User: How does a small helical protein grip a surface where greasy phenylalanines lie among polar and charged groups? That is the problem posed by this site on a bacterial DUF1499 domain-containing protein.

The target: MKSYAAILFTFLYAVVFSNCTGTRPTNIGIREGRLADCPSTPNCVASHLSPNDTEHFIQALTYPGSAQDARTKLVGVIQSLPRTNIVTNKEDYIYAEFTSFTFRFVDDVEFYFPAGTKNIQVRSASRLGRSDFGVNRNRIEKIRGLFSN

The starting 92-residue minibinder: MDKIYKRYLEFYKEAKKILKDKSLENQIAKVVKLFKLVLKYKDINFDKEEDAAHALFLVIDVAAEGMLENGASEKEIKEVIKIAKKGAKNAQ

Backbone model:
Amino acid sequence: MKSYAAILFTFLYAVVFSNCTGTRPTNIGIREGRLADCPSTPNCVASHLSPNDTEHFIQALTYPGSAQDARTKLVGVIQSLPRTNIVTNKEDYIYAEFTSFTFRFVDDVEFYFPAGTKNIQVRSASRLGRSDFGVNRNRIEKIRGLFSN
Amino acid sequence: MDKIYKRYLEFYKEAKKILKDKSLENQIAKVVKLFKLVLKYKDINFDKEEDAAHALFLVIDVAAEGMLENGASEKEIKEVIKIAKKGAKNAQ
């Protein structure tokens, strides 16, 4: 029993880990001038949510000058980070996938540039799992630091 | 379900403590400690709570990213992960 369960667990473990990428979610993009809300799980941060939602709220990025210059700088910051793939790069919107080192977990990271503001709305969310151990928040804060310099 | 979820919350709290422990100066020691924690919670399985099982695996990549940020090579990280996988297999 124990040996059989261990063997089965090892095979399931290997299969799951080769495919921890998940499926690209259907809620990517801007709808009615907003990024998607976060799910109830603590593996998502977004800047348009209430600051009282401390599990999911994160501050927007800010920039001086033009949105075009800010977007170009942000693309460079994203490309400087490991295992990134920019999926969409438009005038007011960037979507990138970030992939983990061993098990290839993918987080979907979005940046929206609302007209008439100097703010970049952000959303960083894991596809799989319940907890991200702060990865999505730490990613956005690392990007904020690099972007502000 | 409640029993598995309780086990997940215990794992989560312990993993956070290890990840935040500044006294663990050697990131390899931190990864070893996290793999021992995974073995302690090996009774979590995919048939009962996939999100909890994913948390067990994600913590390893959180630690691997920490090793990269502290200057470890990808080769060193792969070796640490290989050793930890072997330890998990032998404990079963």
């Amino acid at each position: 029993m124990k040996s059989y369960a261990a063997i089965l667990f090892t095979f399931l473990y290997a299969v799951v880990f080769s495919n921890c990428t998940g499926t690209r979610p259907t809620n990517i993009g801007i709808r009615e001038g907003r990024l998607a809300d976060c799910p109830s799980t603590p593996n998502c941060v977004a800047s348009h949510l209430s600051p009282n939602d401390t599990e999911h709220f994160i501050q927007a990025l800010t920039y001086p000058g033009s949105a075009q210059d800010a977007r170009t700088k942000l693309v460079g910051v994203i490309q400087s980070l490991p295992r990134t793939n920019i999926v969409t790069n438009k005038e007011d919107y960037i979507y990138a996938e970030f992939t983990s080192f061993t098990f290839r977990f993918v987080d979907d990271v979005e940046f929206y540039f609302p007209a008439g503001t100097k703010n970049i709305q952000v959303r960083s969310a894991s596809r799989l799992g319940r907890s991200d151990f702060g990865v999505n928040r730490n990613r956005i804060e690392k990007i904020r630091g690099l972007f502000s310099n | 379900m409640d029993k598995i979820y309780k086990r997940y919350l215990e794992f989560y709290k312990e993993a956070k403590k290890i990840l935040k422990d500044k006294s663990l100066e050697n990131q390899i020691a931190k990864v070893v400690k996290l793999f021992k924690l995974v073995l302690k919670y090996k009774d979590i399985n995919f048939d009962k709570e996939e999100d909890a099982a994913h948390a067990l695996f994600l913590v390893i990549d959180v630690a691997a990213e920490g090793m990269l940020e502290n200057g470890a090579s990808e080769k060193e990280i792969k070796e640490v992960i290989k050793i930890a996988k072997k330890g998990a297999k032998n404990a079963q």

Reply: It has to cover the rings without stranding polar groups away from water. All structures and binding changes here are computed predictions, not laboratory measurements. Each round mutates the template, the best binder so far.

User: In the binder's third helix, Leu58 touches target Phe105, Asp132 and Phe133, while Asp61 hydrogen-bonds to target Ser100, Thr102 and the backbone of Thr102 and Phe103. Any binding penalty from Leu58Met with Asp61Thr?

Reply: Yes, a large predicted penalty, with no reliable docking. Threonine may be unable to reproduce the carboxylate's hydrogen bonds, though either mutation could be responsible.

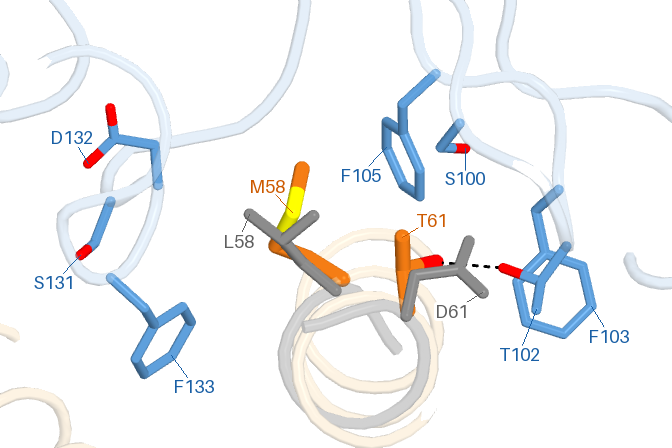
Asp61Thr and Leu58Met near target Ser100, Thr102, Phe105 and Phe133, with old side chains gray, new ones orange and target residues blue. Throughout, dashed lines are the polar contacts of just the one model drawn; the description keeps to bonds found in a majority of the models.

User: Binder Asp51 rests against target Gly129, and Ile77, in the fourth helix, against target Phe101. How does binding shift with Asp51Asn and Ile77Arg?

Reply: The prediction shifts far downward, and the binder finds no convincing position. A long, charged arginine probably suits that ring contact poorly, but its effect is not isolated.

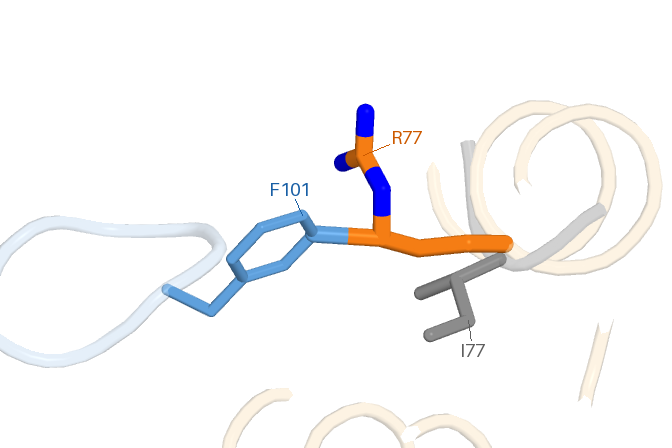
Ile77Arg beside target Phe101.

User: Binder Glu65 forms a salt bridge with target Arg83. Would Glu65Leu give a stronger or weaker binder?

Reply: Much weaker, as modelled, with the placement left uncertain. Leucine cannot pair with arginine, so the lost charge likely matters.

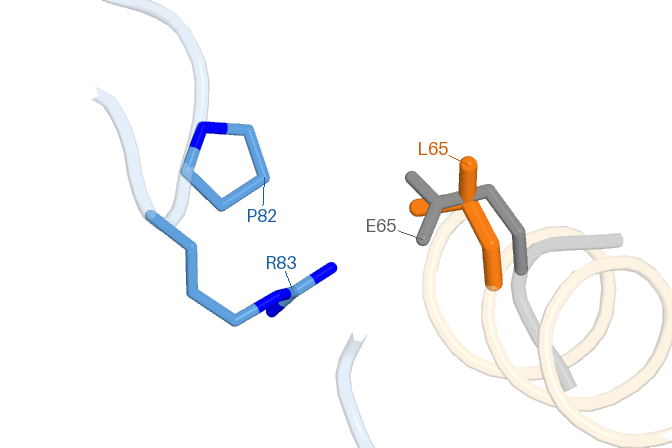
Glu65Leu near target Pro82 and Arg83.

User: Binder Phe57 meets target Phe17, Phe103 and Phe105; Lys85 has no lasting target contact. Do Phe57Leu and Lys85Glu make the binder stickier?

Reply: Yes, predictions say stickier, and both enter the template. Leu57 keeps target Phe103 and Phe105 but lets go of Phe17, while Glu85 makes no consistent contact. Leucine may fit more easily between the rings, although the charge reversal could also contribute.

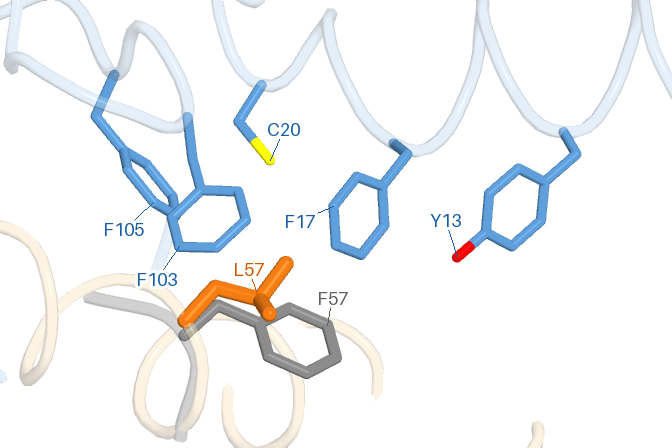
Phe57Leu among target Phe17, Phe103 and Phe105.

User: Binder Asp51 now touches target Gly129 and Arg130, and Asp61 retains its hydrogen bonds. Rank Asp51Gln plus Asp61Gln against the template.

Reply: The template is predicted to bind far more strongly; the variant has no dependable docked arrangement. Both positions lose a charge and grow longer, which could disrupt closely fitted polar contacts at either.

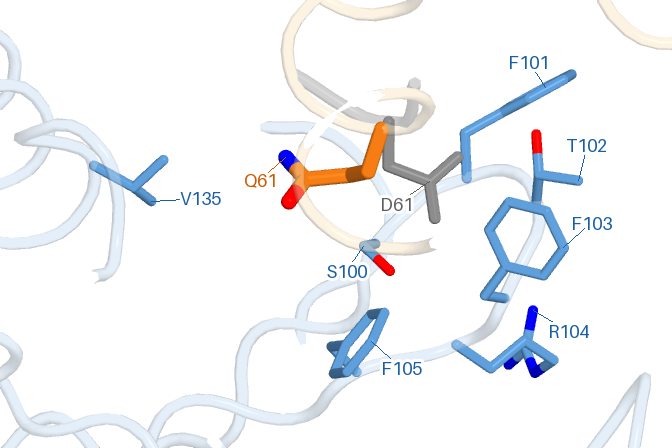
Asp61Gln, overlaid on the template's pose, near target Ser100, Thr102 and Phe103.

User: Binder Ile77 still leans on target Phe101. Describe the change in predicted affinity from Ile77Val.

Reply: Predicted affinity rises, and Val77 is carried forward. It still touches target Phe101, and binder Leu68 now does too. Removing one carbon may let the ring settle between the helices.

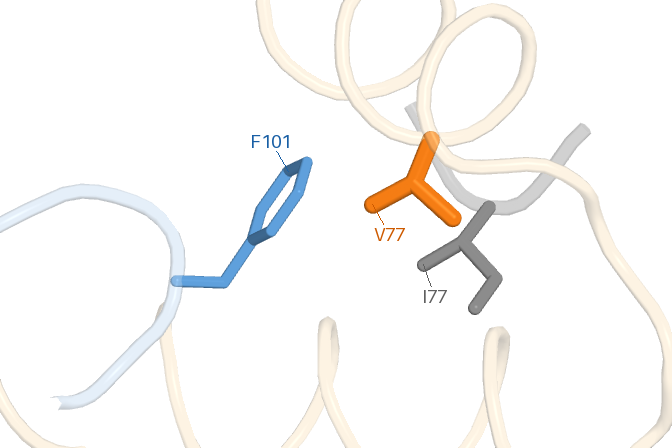
Ile77Val beside target Phe101.

User: Besides Leu68 on target Phe101, this template has Glu85 touching target Leu12. Is there a penalty for Leu68Ala with Glu85Gln?

Reply: Yes, a heavy one in the prediction, and no trustworthy complex emerges. Alanine would leave the ring less covered, a plausible cause that cannot be separated from the lost charge.

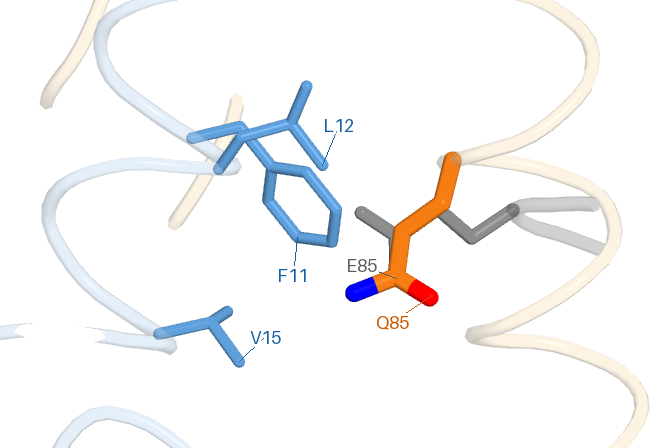
Glu85Gln near target Phe11, Leu12 and Val15.

User: In the template's fourth helix, Glu74 pairs with target Arg83 and touches Phe101. Which way does binding move with Glu74Ala?

Reply: Downward, by prediction. Alanine still reaches target Phe101, but the salt bridge goes, as does binder His54's contact with target Cys20. The missing charge pair is the simplest explanation.

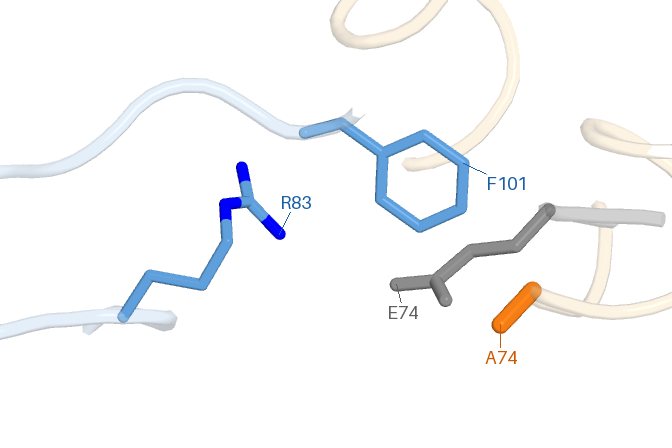
Glu74Ala with target Arg83 and Phe101.

User: Binder Asp61 hydrogen-bonds to target Ser100, Thr102 and nearby backbone. With Asp61Met alone, would you call the binder stronger or weaker?

Reply: Far weaker computationally, without a credible binding position. Methionine could cover the neighbouring rings, but probably leaves those polar groups without a good partner.

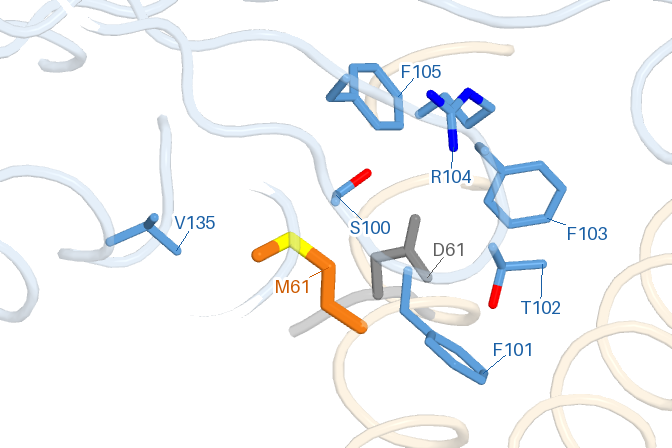
Asp61Met, overlaid on the template's pose, near target Ser100, Phe101, Thr102 and Phe103.

User: Histidine can form hydrogen bonds. Facing those same partners, does Asp61His make the binder stickier?

Reply: No, it is expected to be much less sticky, and its docking is unresolved. The site seems to need a compact carboxylate accepting several hydrogen bonds at once, which fits the results with threonine, glutamine and methionine too.

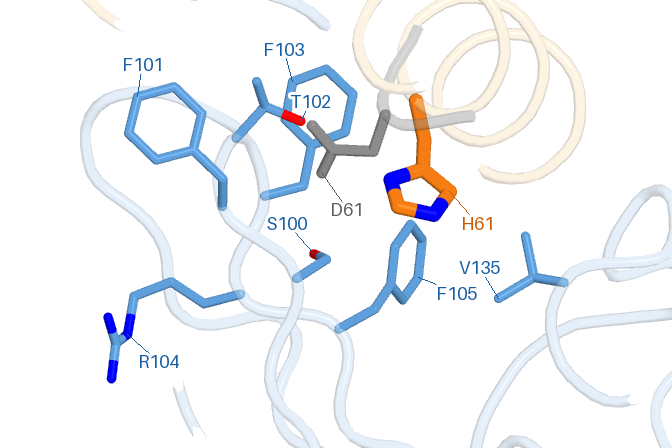
Asp61His near target Ser100, Thr102 and Phe103.

User: Return to binder Glu74, against target Arg83 and Phe101. Which binds more strongly, Glu74Ile or the template?

Reply: The template, in the model. Isoleucine touches target Phe101 but forfeits the salt bridge. Elsewhere, binder Ala55 gains target Phe133 while Lys16 and Val62 lose it, and His54 loses target Cys20. As with alanine, nonpolar contact apparently cannot replace the charge.

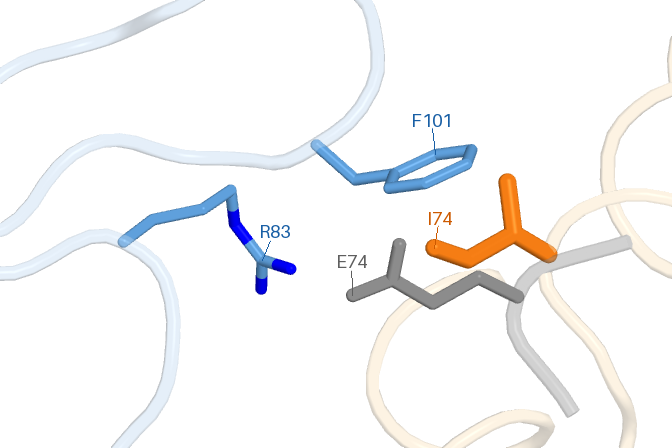
Glu74Ile with target Arg83 and Phe101.

User: Binder Leu57 now sits among target Phe11, Phe103 and Phe105. What does Leu57Arg do to affinity?

Reply: Predicted affinity falls. Arginine keeps the latter two rings, reaches target Cys20, and hydrogen-bonds to target Ser18 and the Ala14 backbone. However, it leaves Phe11, and the binder's His54 and Val62 lose their contacts with Cys20 and Phe133. Placing a charge among aromatic rings may cost more than the new bonds repay.

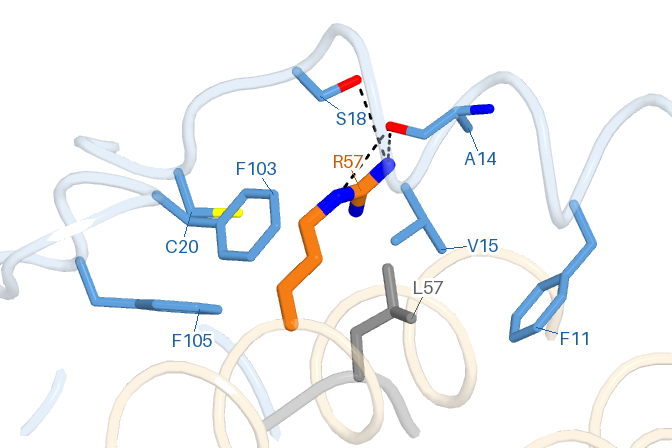
Leu57Arg near target Ala14, Ser18, Cys20, Phe103 and Phe105.

User: Phe35, in the binder's second helix, has no persistent contact with the target. Any penalty from Phe35Trp?

Reply: None; it is a large predicted bonus, and Trp35 joins the template. The tryptophan reaches target Phe103 and the binder repositions: its Tyr8, Glu49 and Glu50 pick up target Ser131, Phe11 and Leu128 respectively, while His54 leaves Cys20. The larger ring probably bridges a gap that phenylalanine could not.

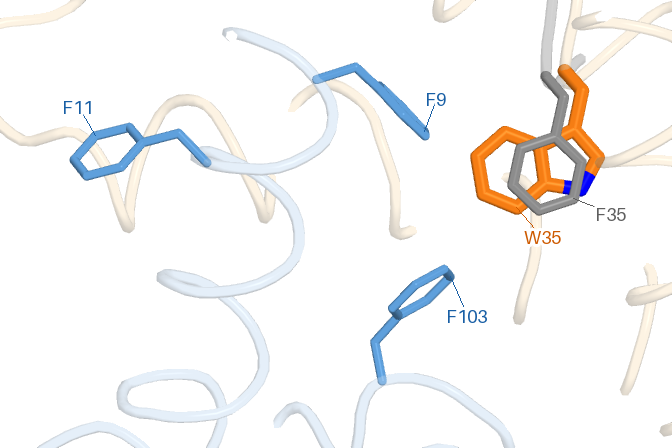
Phe35Trp near target Phe9, Phe11 and Phe103.

User: With binder Glu50 on target Leu128, and Leu58 on target Phe105, Asp132 and Phe133, how does binding shift under Glu50Gln and Leu58Ile?

Reply: It shifts downward in the prediction. Gln50 loses steady contact, and Ile58 holds both rings but not Asp132. Binder Tyr8, Phe46 and Glu49 also slip from target Ser131, Arg130 and Phe11. Isoleucine's branching near the backbone may fit less well, but neither mutation is tested alone.

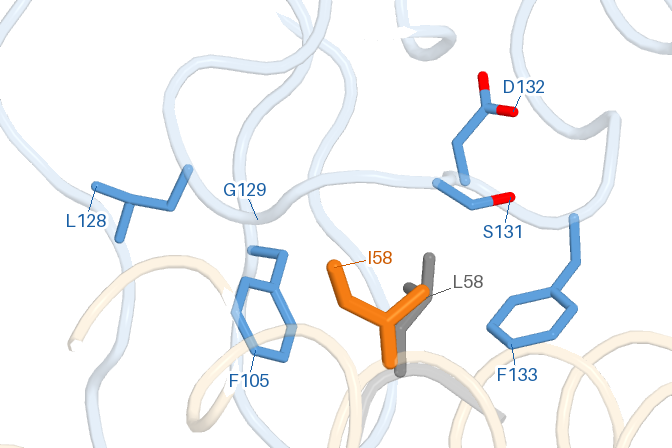
Leu58Ile near target Phe105, Asp132 and Phe133.

User: Binder Val59 touches target Phe133. Would Val59Tyr make for stronger or weaker binding?

Reply: Much weaker, the model predicts. Tyrosine still touches Phe133, but binder Trp35 loses target Phe103, and Tyr8 and Phe46 lose Ser131 and Arg130. The extra bulk likely nudges the binder out of its seat.

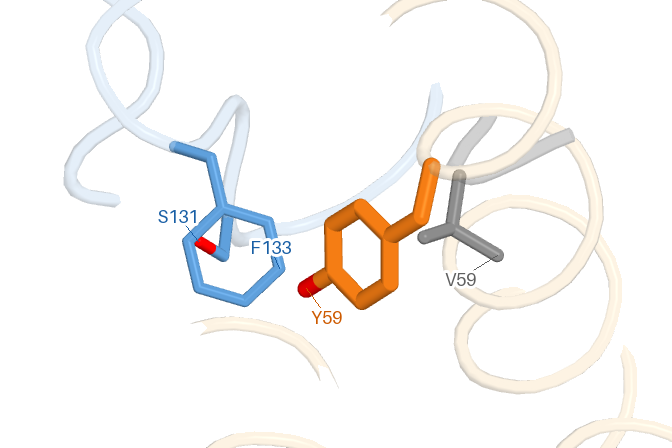
Val59Tyr near target Ser131 and Phe133.

User: Which design is best overall, and what does this target want?

Reply: The template carrying Phe35Trp, Phe57Leu, Ile77Val and Lys85Glu is predicted to bind far better than the start, with a confidently modelled interface.

Its sequence: MDKIYKRYLEFYKEAKKILKDKSLENQIAKVVKLWKLVLKYKDINFDKEEDAAHALLLVIDVAAEGMLENGASEKEVKEVIKIAEKGAKNAQ

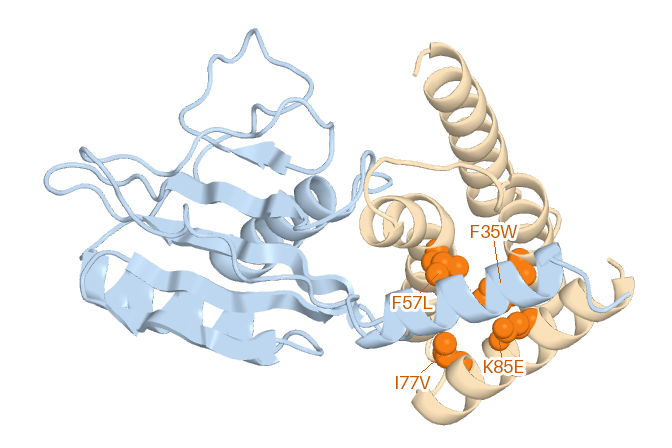
The final complex, with the target pale blue, the binder pale orange and the side chains that differ from the start as orange spheres.

The predictions favor a polar anchor surrounded by fitted hydrophobic side chains. Binder Asp61 is that anchor, hydrogen-bonding to the target from Ser100 through Phe103. They also favor acids near target Arg83: binder Glu65, and Glu74, although the latter's salt bridge is absent from the final model.

Around the anchor, the binder covers the target's rings: Val77 and Leu68 on Phe101, Trp35 and Leu57 on Phe103, Leu57 and Leu58 on Phe105, and Leu58, Val59 and the first helix on Phe133. Evidence for the leucines comes mostly from paired mutations and is less certain.

Size is best judged position by position, with a large aromatic favored at binder position 35 and compact valines at 59 and 77. The predictions argue against replacing Asp61, trading Glu65 or Glu74 for nonpolar residues, putting arginine among the rings, or crowding target Phe133.